# Reading a minibinder's interface with a Chlorobium reductase

The target is peptide-methionine (R)-S-oxide reductase from Chlorobium, and the starting design is a 94-residue minibinder. All structures and outcomes here are computed predictions, not laboratory measurements.

Target sequence: MTRKTQTVKSYFSRSDTSKLNVPDAEWKELLSGALYEVARKGATEQPFTGKYWDNEECGTYFCALCGNTLFRSEAKFSSSSGWPSFFKTVRSNSVRYRKESSMEMEILCGRCGAHLGHLFHDGPPPMGRRFSINSIVLGFEADSLQL

Starting binder sequence: MKLEFSLKKSGKYEFKVDGKIIYNFPFEYDMKADGKTYPLYIFFVLDEKGELTASVDVWVVVDDEYEPIGDLSKYPDLLELVKKLAEEIRKEFQ

Predicted structure:
Amino acid sequence: MTRKTQTVKSYFSRSDTSKLNVPDAEWKELLSGALYEVARKGATEQPFTGKYWDNEECGTYFCALCGNTLFRSEAKFSSSSGWPSFFKTVRSNSVRYRKESSMEMEILCGRCGAHLGHLFHDGPPPMGRRFSINSIVLGFEADSLQL
Amino acid sequence: MKLEFSLKKSGKYEFKVDGKIIYNFPFEYDMKADGKTYPLYIFFVLDEKGELTASVDVWVVVDDEYEPIGDLSKYPDLLELVKKLAEEIRKEFQ
């Protein structure tokens, strides 16, 4: 055999909230090219093309890379932007906020540091916050219906 | 801790959200604490009647990261500044 078998690693967990310190080179091997370009290189998906900009299902949004819980559907609202928009996170440490040179507030996943999108203060009450998020960095788990 | 504040920029913006008008009054300060200067951002959100819809949103930048301040009561000088600004904004709608 001329090739070595590589150990496949996954950092995905819906329950583990501890910070990850994974090099971008390792993420490049784990992620699709499109996801890597957004989540690690800071690219922005085209508006109105993502999976979740118009999703109205009840459930939970999590980081597609690491499973960290980010937003509830109740915090989602319609905007004219073409990207998923939320007015709050599930926990204070769900995300981090990095300063960019233009006074823009970059949103990073609080667990793995993935680029998620940007925070603006043109959103709804109570705080006026709008978390503008790329769909590709989100996974979604619909709420269970109990009968 | 003693805090000093220098106003750098302020504004007034009107947004339509879910068919309702809101007003946002951003303030940018340099905040000096223990000889070091930090950018400070304060946002007031008011409804169309000039009432604060919830609270003020206060952010400090430390090492190129924004940190929200959730409990202003722990920072008396900052709380005093926020109260003064809130009163000035409320007078604009009287």
């Amino acid at each position: 055999m001329t090739r070595k078998t590589q150990t496949v690693k996954s950092y995905f967990s819906r329950s583990d909230t501890s910070k990850l310190n994974v090099p971008d080179a390792e993420w490049k091997e784990l992620l699709s090219g499109a996801l890597y370009e957004v989540a690690r290189k800071g690219a922005t998906e085209q508006p109105f093309t993502g999976k979740y900009w118009d999703n109205e299902e009840c459930g939970t949004y999590f980081c597609a890379l690491c499973g960290n819980t980010l937003f509830r559907s109740e915090a989602k609202f319609s905007s004219s932007s073409g990207w998923p928009s939320f007015f709050k996170t599930v926990r204070s440490n769900s995300v981090r906020y990095r300063k960019e040179s233009s006074m823009e507030m970059e949103i990073l996943c609080g667990r793995c540091g993935a680029h998620l999108g940007h925070l603006f203060h043109d959103g709804p009450p109570p705080m006026g916050r709008r978390f503008s998020i790329n769909s590709i960095v989100l996974g979604f788990e619909a709420d269970s219906l109990q009968l | 801790m003693k805090l000093e504040f220098s106003l750098k920029k302020s504004g007034k913006y009107e947004f339509k959200v879910d068919g309702k008008i809101i007003y946002n009054f951003p303030f940018e300060y340099d905040m000096k604490a223990d000889g070091k200067t930090y950018p400070l951002y304060i946002f007031f959100v008011l409804d169309e009647k000039g009432e604060l819809t919830a609270s003020v949103d206060v952010w400090v930048v430390v090492d190129d990261e924004y940190e929200p301040i959730g409990d202003l009561s722990k920072y008396p000088d900052l709380l005093e500044l926020v109260k003064k600004l809130a009163e000035e904004i409320r007078k604009e709608f009287q």

The binder lays its strands across a patch of target strands and loops. Binder Asp64 and Tyr66 make backbone hydrogen bonds with target Lys99 and Tyr97, while binder Glu65 forms a salt bridge with target Arg96. Nearby, binder Trp59 lies against target Tyr97, Met105, Leu119, His121 and Arg129. Binder Asp57 hydrogen-bonds to that histidine and pairs with that arginine. Binder Phe15, Val17, Ile22, Thr53 and Ala54 follow the target loop from Asp122 to Pro126.

Each mutant is built on, and compared with, the working design, meaning the best one so far. All mutations are in the binder.

## 1. Phe15→His

Phe15→His is predicted to stabilize the complex. Both rings, projecting from strand 2, rest against target Asp122, and binder Ala54 loosens its contact with target Pro126. A polar imidazole is plausibly a better neighbor for a carboxylate than a phenyl ring is, although no new hydrogen bond appears. His15 enters the working design.

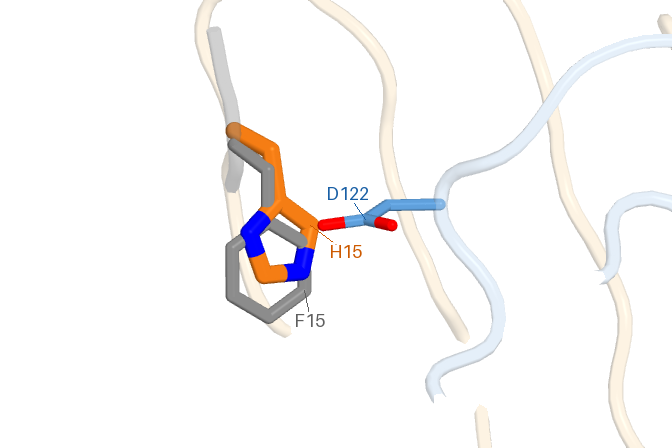
Phe15→His beside target Asp122, with the old binder overlaid on the new pose; the old side chain is gray, the new one orange and target residues blue. The close-ups each come from a single predicted structure, whose polar contacts are dashed; the text counts only contacts that most of the models share.

## 2. Glu28→His, Thr53→Phe and Ala54→Ile

Together, Glu28→His, Thr53→Phe and Ala54→Ile are predicted to destabilize the complex. On strand 3, Glu28 hydrogen-bonds to target Ser102, which histidine only grazes. The small loop residues Thr53 and Ala54 brush target Pro125 and Pro126, but their bulkier replacements find no lasting partner. New contacts from binder Val45 and Ser55 apparently do not compensate. No single mutation can be blamed, and all are dropped.

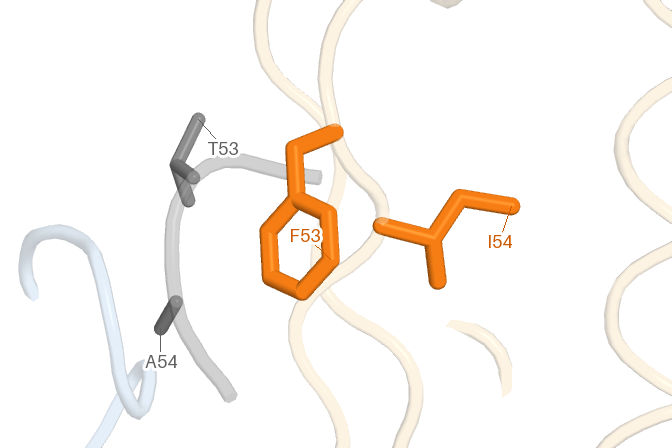
Thr53→Phe and Ala54→Ile, with the old binder overlaid on the new pose and no target residue near enough to draw.

## 3. Val45→Phe

The prediction for Val45→Phe is a strong destabilization. Valine, on strand 4, only just reaches target Gly128, and with phenylalanine the binder cannot be placed reliably. A light contact need not mean spare room: the ring may crowd the target loop or disturb the binder's own sheet. Val45 stays.

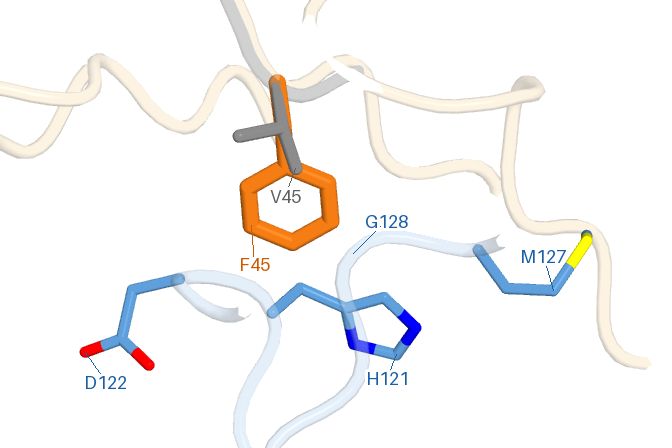
Val45→Phe overlaid on the earlier design's pose, near target His121, Asp122, Met127 and Gly128.

## 4. Glu28→Asn

Glu28→Asn, made alone, is predicted to destabilize the complex greatly. The hydrogen bond to target Ser102 disappears, leaving a glancing contact with target Met103. Asparagine can form hydrogen bonds too, but it is shorter and uncharged, so glutamate's reach or charge may be what counts. The working design keeps Glu28.

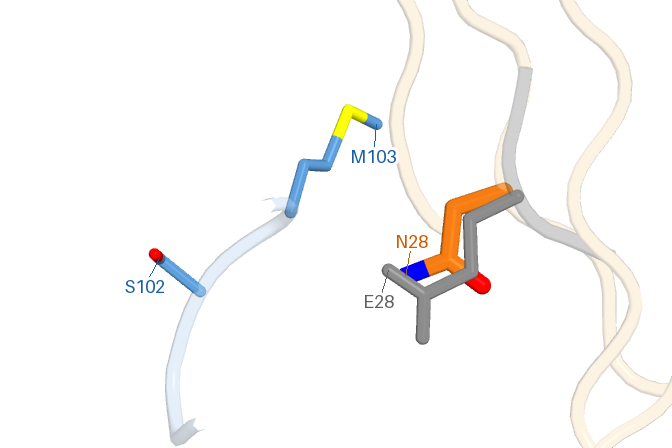
Glu28→Asn beside target Ser102 and Met103.

## 5. Ser10→Asp, Pro26→Ala and Phe43→His

Combining Ser10→Asp, Pro26→Ala and Phe43→His is predicted to destabilize the complex severely. In the working design, Ser10 has no regular target partner, Pro26 leans on target Met103, and Phe43 meets target His121. The mutant has no dependable binding geometry. Shrinking one nonpolar contact and making another polar could explain this, but the effects cannot be separated. None is kept.

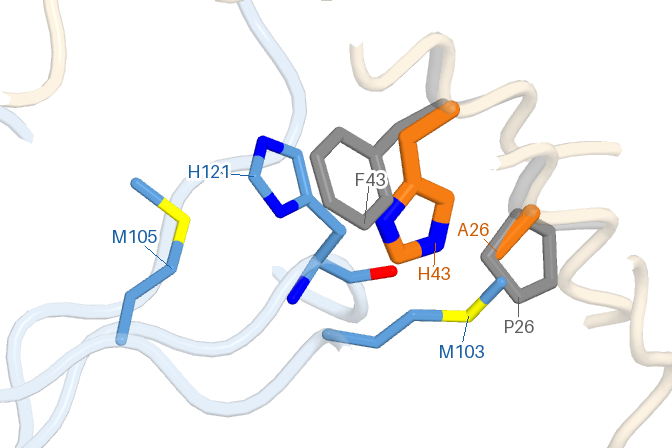
Phe43→His and Pro26→Ala overlaid on the earlier design's pose, near target Met103, Met105 and His121.

## 6. Ser55→Asn

With Ser55→Asn, the model predicts a stabilized complex. Serine in this loop touches target Met127. Asparagine keeps that contact, adds target Pro126, and makes a backbone-to-backbone hydrogen bond with the proline. Since that bond uses the main chain, the new side chain may help by favoring a suitable loop shape.

The binder also resettles. Its Tyr13 reaches target Ser102 and Met103, and its Ile22 reaches target Asp122. Meanwhile, its Tyr41 leaves Met103, and the Asp64 hydrogen bond and Glu65 salt bridge are lost. Asn55 is carried forward.

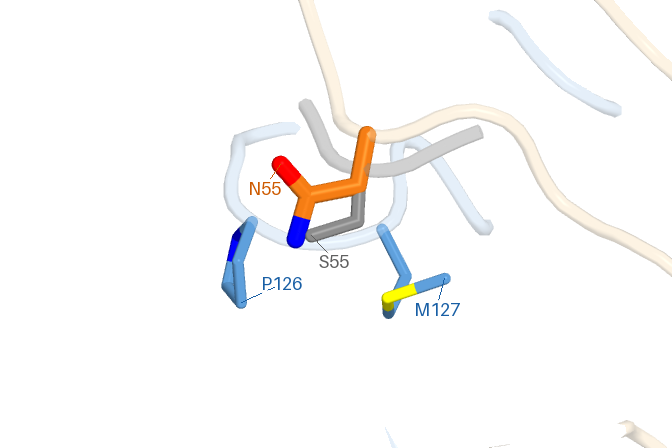
Ser55→Asn beside target Pro126 and Met127.

## 7. Lys16→Glu, Phe44→Val and Val45→Phe

A large predicted destabilization follows Lys16→Glu, Phe44→Val and Val45→Phe. Positions 16 and 44 stay clear of the target before and after. Phe45 keeps valine's contact with target His121 and adds Gly128, but the binder moves, and its Tyr13 and Ile22 lose their recently gained contacts. This fits the earlier trouble with Phe45, though removing Phe44 might also weaken the binder's fold. The set is discarded.

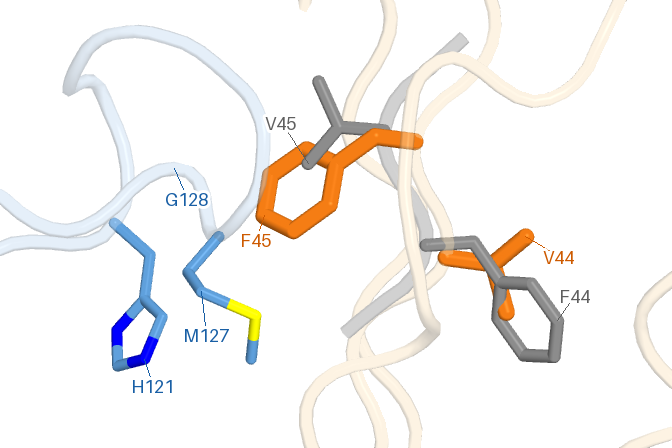
Val45→Phe and Phe44→Val near target His121, Met127 and Gly128, with the old binder overlaid on the new pose.

## 8. Asn24→Leu

Asn24→Leu is predicted to be strongly destabilizing. Asparagine, on strand 3, currently touches target Met103, whereas leucine meets target His121. Binder Glu65 and Tyr66 recover bonds to the target strand, but binder Tyr13 and Pro26 leave target Ser102, and binder Glu28 loses a salt bridge to target Lys99. The similarly sized but nonpolar side chain seems to change how the whole sheet sits. Asn24 remains.

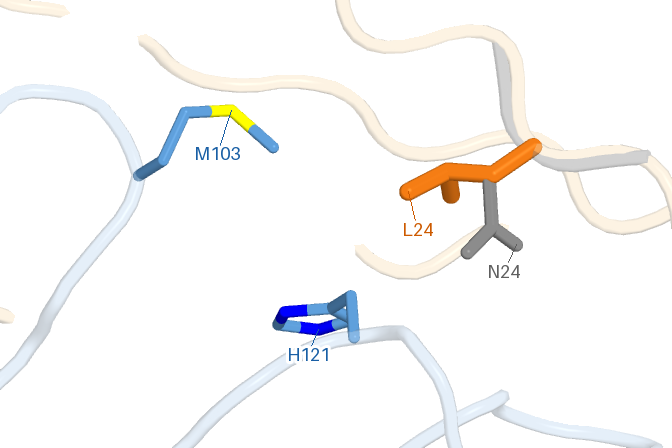
Asn24→Leu near target Met103 and His121, with the old binder overlaid on the new pose.

## 9. Tyr13→Glu, Pro26→Gly and Phe43→Tyr

The mutant carrying Tyr13→Glu, Pro26→Gly and Phe43→Tyr is predicted to destabilize the complex sharply. Tyr13 and Pro26 both cover target Ser102 and Met103; Glu13 retains only the methionine, and Gly26 hardly reaches it. Tyr43 keeps phenylalanine's contacts with target Met105 and His121, yet binder Asp57 loses its hydrogen bond to that histidine. Thinner packing and a disturbed polar contact are both possible causes. The working design is unchanged.

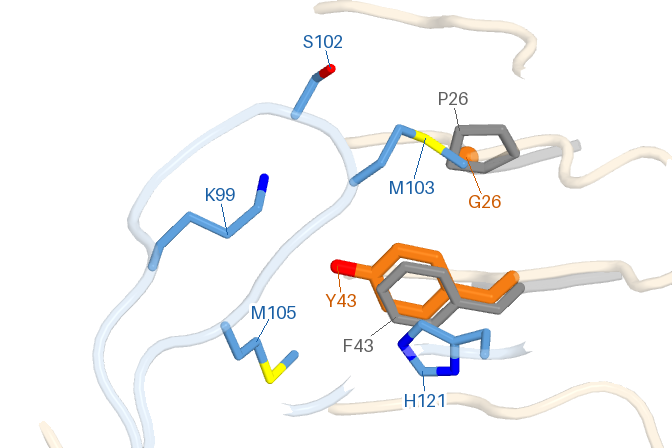
Phe43→Tyr and Pro26→Gly with target Lys99, Ser102, Met103, Met105 and His121.

## 10. Val45→Phe

Val45→Phe, now tested alone in the Asn55 background, is predicted to destabilize the complex heavily. Valine sits against target His121, while the mutant's placement is uncertain. The similar result in both backgrounds suggests that this position lacks room for a phenyl ring. Valine is retained.

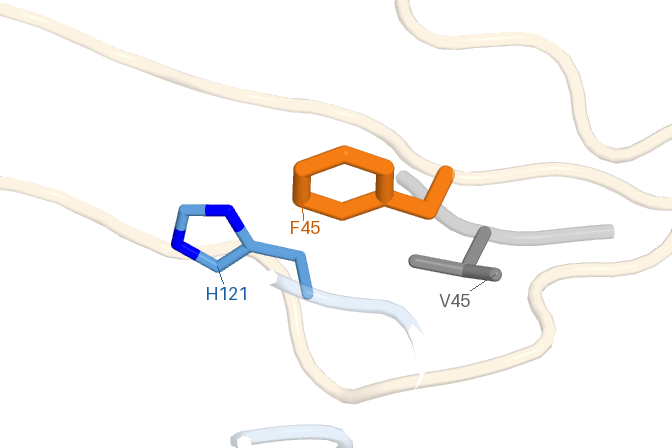
Val45→Phe near target His121.

## 11. Glu28→Pro, Trp59→Ala and Tyr66→Phe

For Glu28→Pro, Trp59→Ala and Tyr66→Phe, the predicted destabilization is large, and no trustworthy arrangement emerges. Proline cannot supply Glu28's bonds to target Lys99 and Ser102, and it fits poorly in strands. Alanine removes the broad ring covering target Tyr97, Met105, Leu119 and Arg129. Phenylalanine lacks the hydroxyl that Tyr66 probably uses to bond to the Lys99 backbone. Any of these could matter, and all are left behind.

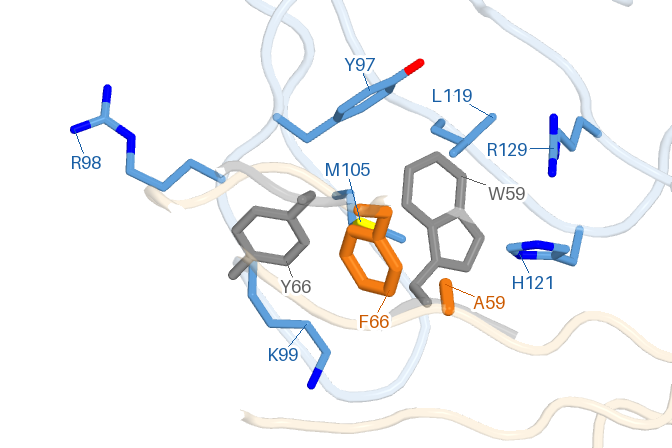
Tyr66→Phe and Trp59→Ala overlaid on the earlier design's pose, near target Tyr97, Arg98, Lys99, Met105, Leu119, His121 and Arg129.

## 12. Tyr13→Gly, Met31→Leu and Tyr41→Arg

Tyr13→Gly, Met31→Leu and Tyr41→Arg are jointly predicted to stabilize the complex. Gly13 gives up tyrosine's contacts with target Ser102 and Met103, and position 31 remains outside the interface. On strand 4, Tyr41 touches target Lys99, whereas arginine, a long and flexible donor, hydrogen-bonds to the target Met103 backbone.

The binder repositions, bringing its Val17 against target Phe77, Gly123 and Pro124, while its Ile22, Asn24 and Pro26 let go of target Asp122, Met103 and Ser102, respectively. Either the new bond or the new seating could help, so the credit belongs to the set. All three join the working design.

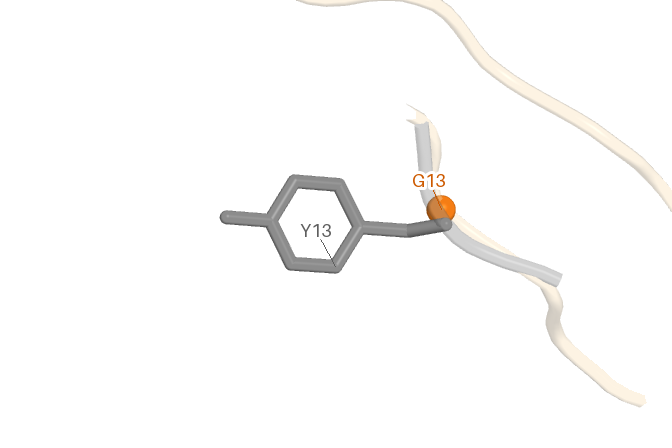
Tyr13→Gly, with the old binder overlaid on the new pose and no target residue within drawing distance.

## 13. Val17→Ile, Phe43→Tyr and Trp59→Tyr

Introducing Val17→Ile, Phe43→Tyr and Trp59→Tyr is predicted to destabilize the complex markedly. Ile17 loses target Gly123, and Tyr43 still meets target His121. Tyr59 hydrogen-bonds to His121 and keeps target Met105, but its smaller ring misses Tyr97, Leu119 and Arg129. Binder Arg41 also loses its bond to the target Met103 backbone. The reduced coverage at position 59 is a likely contributor, though it is not isolated. These mutations are set aside.

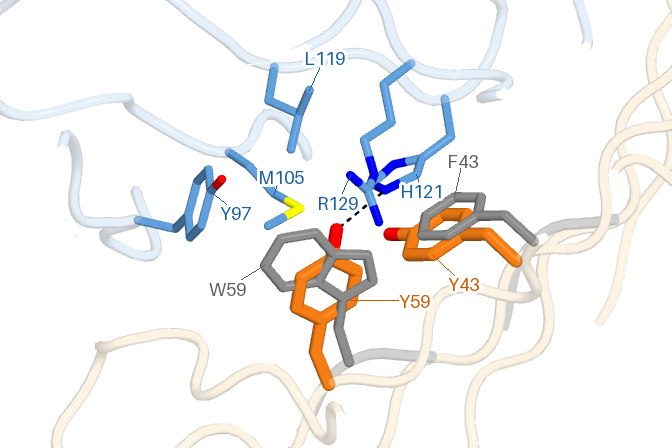
Trp59→Tyr and Phe43→Tyr with target Tyr97, Met105, Leu119, His121 and Arg129.

## 14. Glu28→Ala

Trimming the side chain with Glu28→Ala is predicted to destabilize the complex. Glutamate now lies along target Met103, which alanine scarcely reaches. Binder Arg41 gains packing against that methionine, but binder Pro39 and Tyr66 lose their hold on it. As with asparagine, a shorter neutral residue seems unable to fill glutamate's role. Glu28 stays in place.

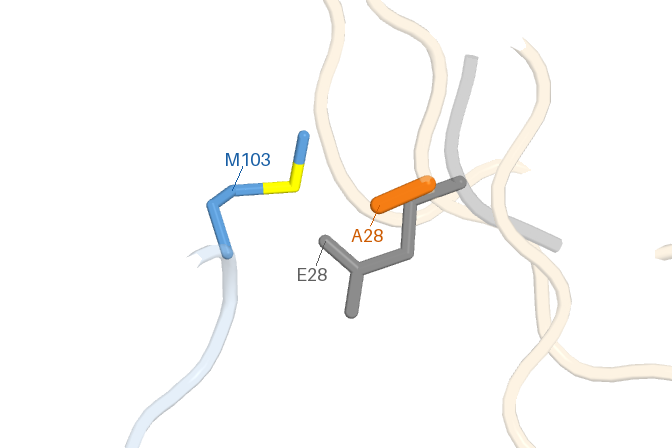
Glu28→Ala beside target Met103.

## 15. Thr53→Asp

Thr53→Asp brings a predicted destabilization. Threonine rests on target Pro126 and hydrogen-bonds to its backbone, while aspartate makes no persistent contact. A proline backbone offers only a carbonyl acceptor, which suits threonine's hydroxyl but not a carboxylate. That mismatch probably explains the loss, and Thr53 is kept.

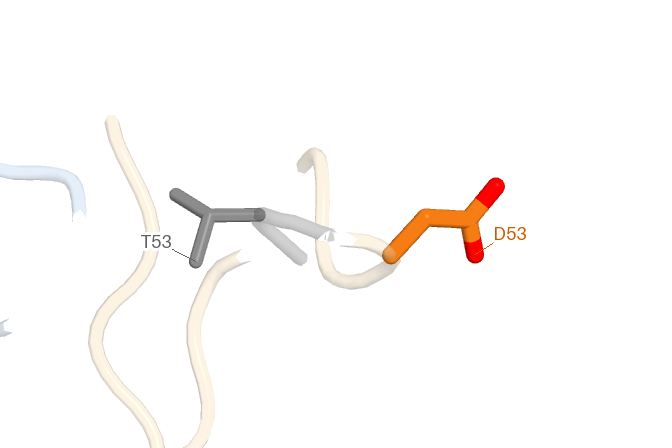
Thr53→Asp, with the old binder overlaid on the new pose and no target residue close enough to show.

## 16. Tyr66→Val

Tyr66→Val is predicted to destabilize the complex substantially. On strand 6, valine preserves the backbone bond to target Tyr97 and still touches Tyr97, Arg98, Lys99 and Met105. It loses the hydrogen bond to the target Met103 backbone, and new contacts from binder Arg41 and Phe43 do not appear to make up for it. Touching the same neighbors is not the same as covering them, so both ring and hydroxyl may matter. Tyr66 remains.

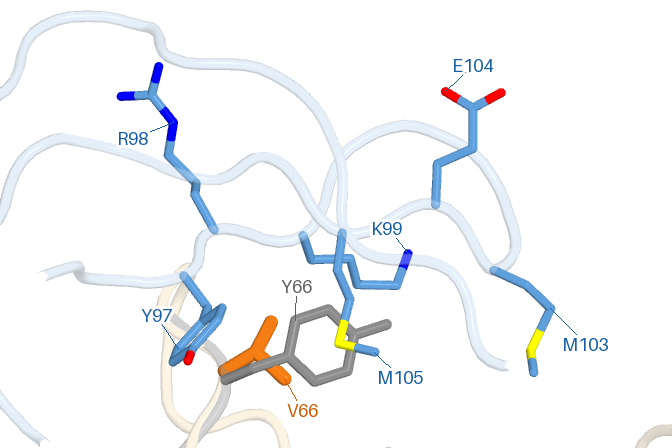
Tyr66→Val with target Tyr97, Arg98, Lys99, Met103, Glu104 and Met105.

## 17. Val17→Ile

On its own, Val17→Ile leaves predicted stability essentially unchanged. Both branched, nonpolar side chains contact target Phe77, Gly123 and Pro124, so the extra carbon seems to be tolerated without benefit. This points toward Tyr43, Tyr59 or the combination as the source of the loss in mutant 13. The working design keeps valine.

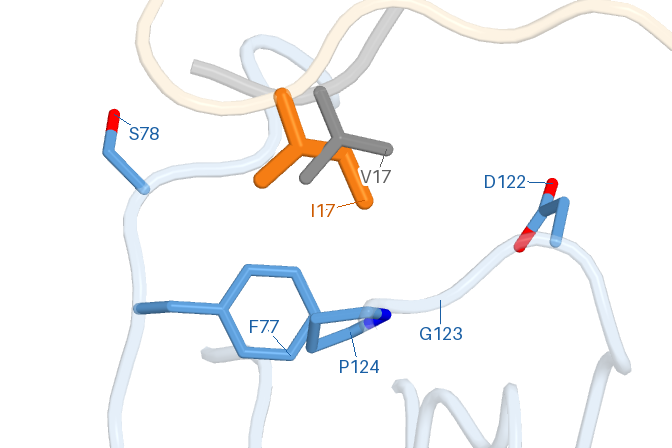
Val17→Ile with target Phe77, Ser78, Asp122, Gly123 and Pro124.

## 18. Val45→Phe, Trp59→Arg and Val61→Tyr

Val45→Phe, Trp59→Arg and Val61→Tyr together are predicted to destabilize the complex greatly. The binder adopts a different placement, in which none of the new residues holds the target. Val45's contact with target Pro125, Val61's with target Lys99, and Trp59's whole patch are gone. Arginine may be unwelcome beside target Arg129, but Phe45 alone was damaging in earlier backgrounds, so the blame cannot be divided. None is adopted.

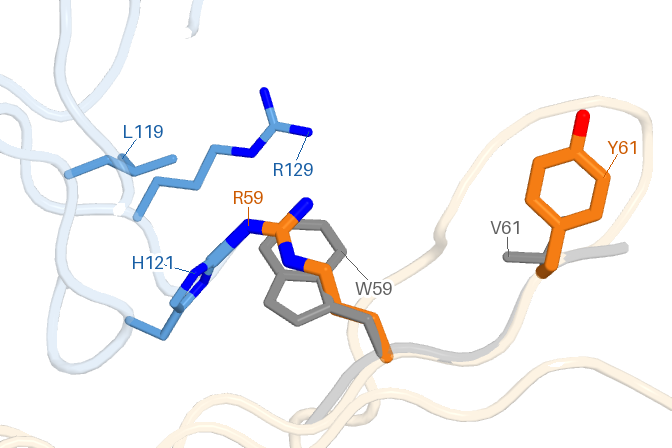
Trp59→Arg and Val61→Tyr near target Leu119, His121 and Arg129, with the old binder overlaid on the new pose.

## The final design

The best design overall is mutant 12, carrying Tyr13→Gly, Phe15→His, Met31→Leu, Tyr41→Arg and Ser55→Asn. Its complex is predicted to be far more stable than the starting one, and its interface is modelled with confidence.

Final binder sequence: MKLEFSLKKSGKGEHKVDGKIIYNFPFEYDLKADGKTYPLRIFFVLDEKGELTANVDVWVVVDDEYEPIGDLSKYPDLLELVKKLAEEIRKEFQ

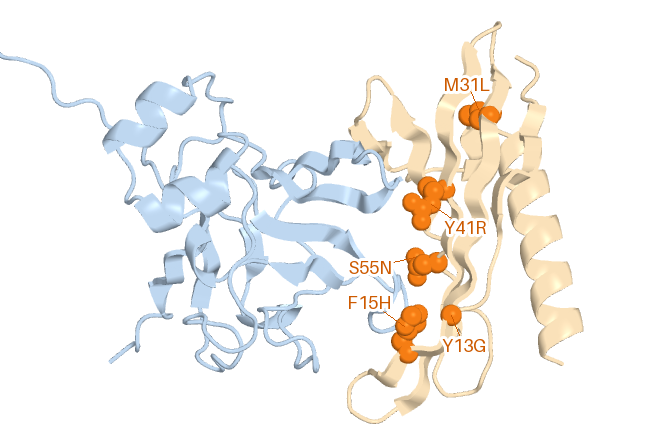
The whole final complex, with the target pale blue, the binder pale orange and side chains that differ from the start shown as orange spheres.

## What this target wants from a binder

At the center, the predictions favor a broad aromatic at binder position 59, with tryptophan spanning target Tyr97, Met105, Leu119, His121 and Arg129, and Phe43 alongside. Both were changed only in combinations, all unfavorable. Binder Asp57 supplies polar partners for His121 and Arg129, though it was never varied.

Along the target strands, the predictions favor tyrosine at binder position 66, beside the backbone pairing of Asp64 and the salt bridge of Glu65. Around target Met103, they favor long, polar Glu28, and Arg41 as part of its set with Gly13 and Leu31.

Against the target's proline-rich loop, modest side chains fare best in the models: histidine at 15, valine or isoleucine at 17, asparagine at 24 and 55, valine at 45, and a hydroxyl-bearing threonine at 53. The predictions argue against phenylalanine at 45, leucine at 24, aspartate at 53, and shortening the side chains at 28 or 66.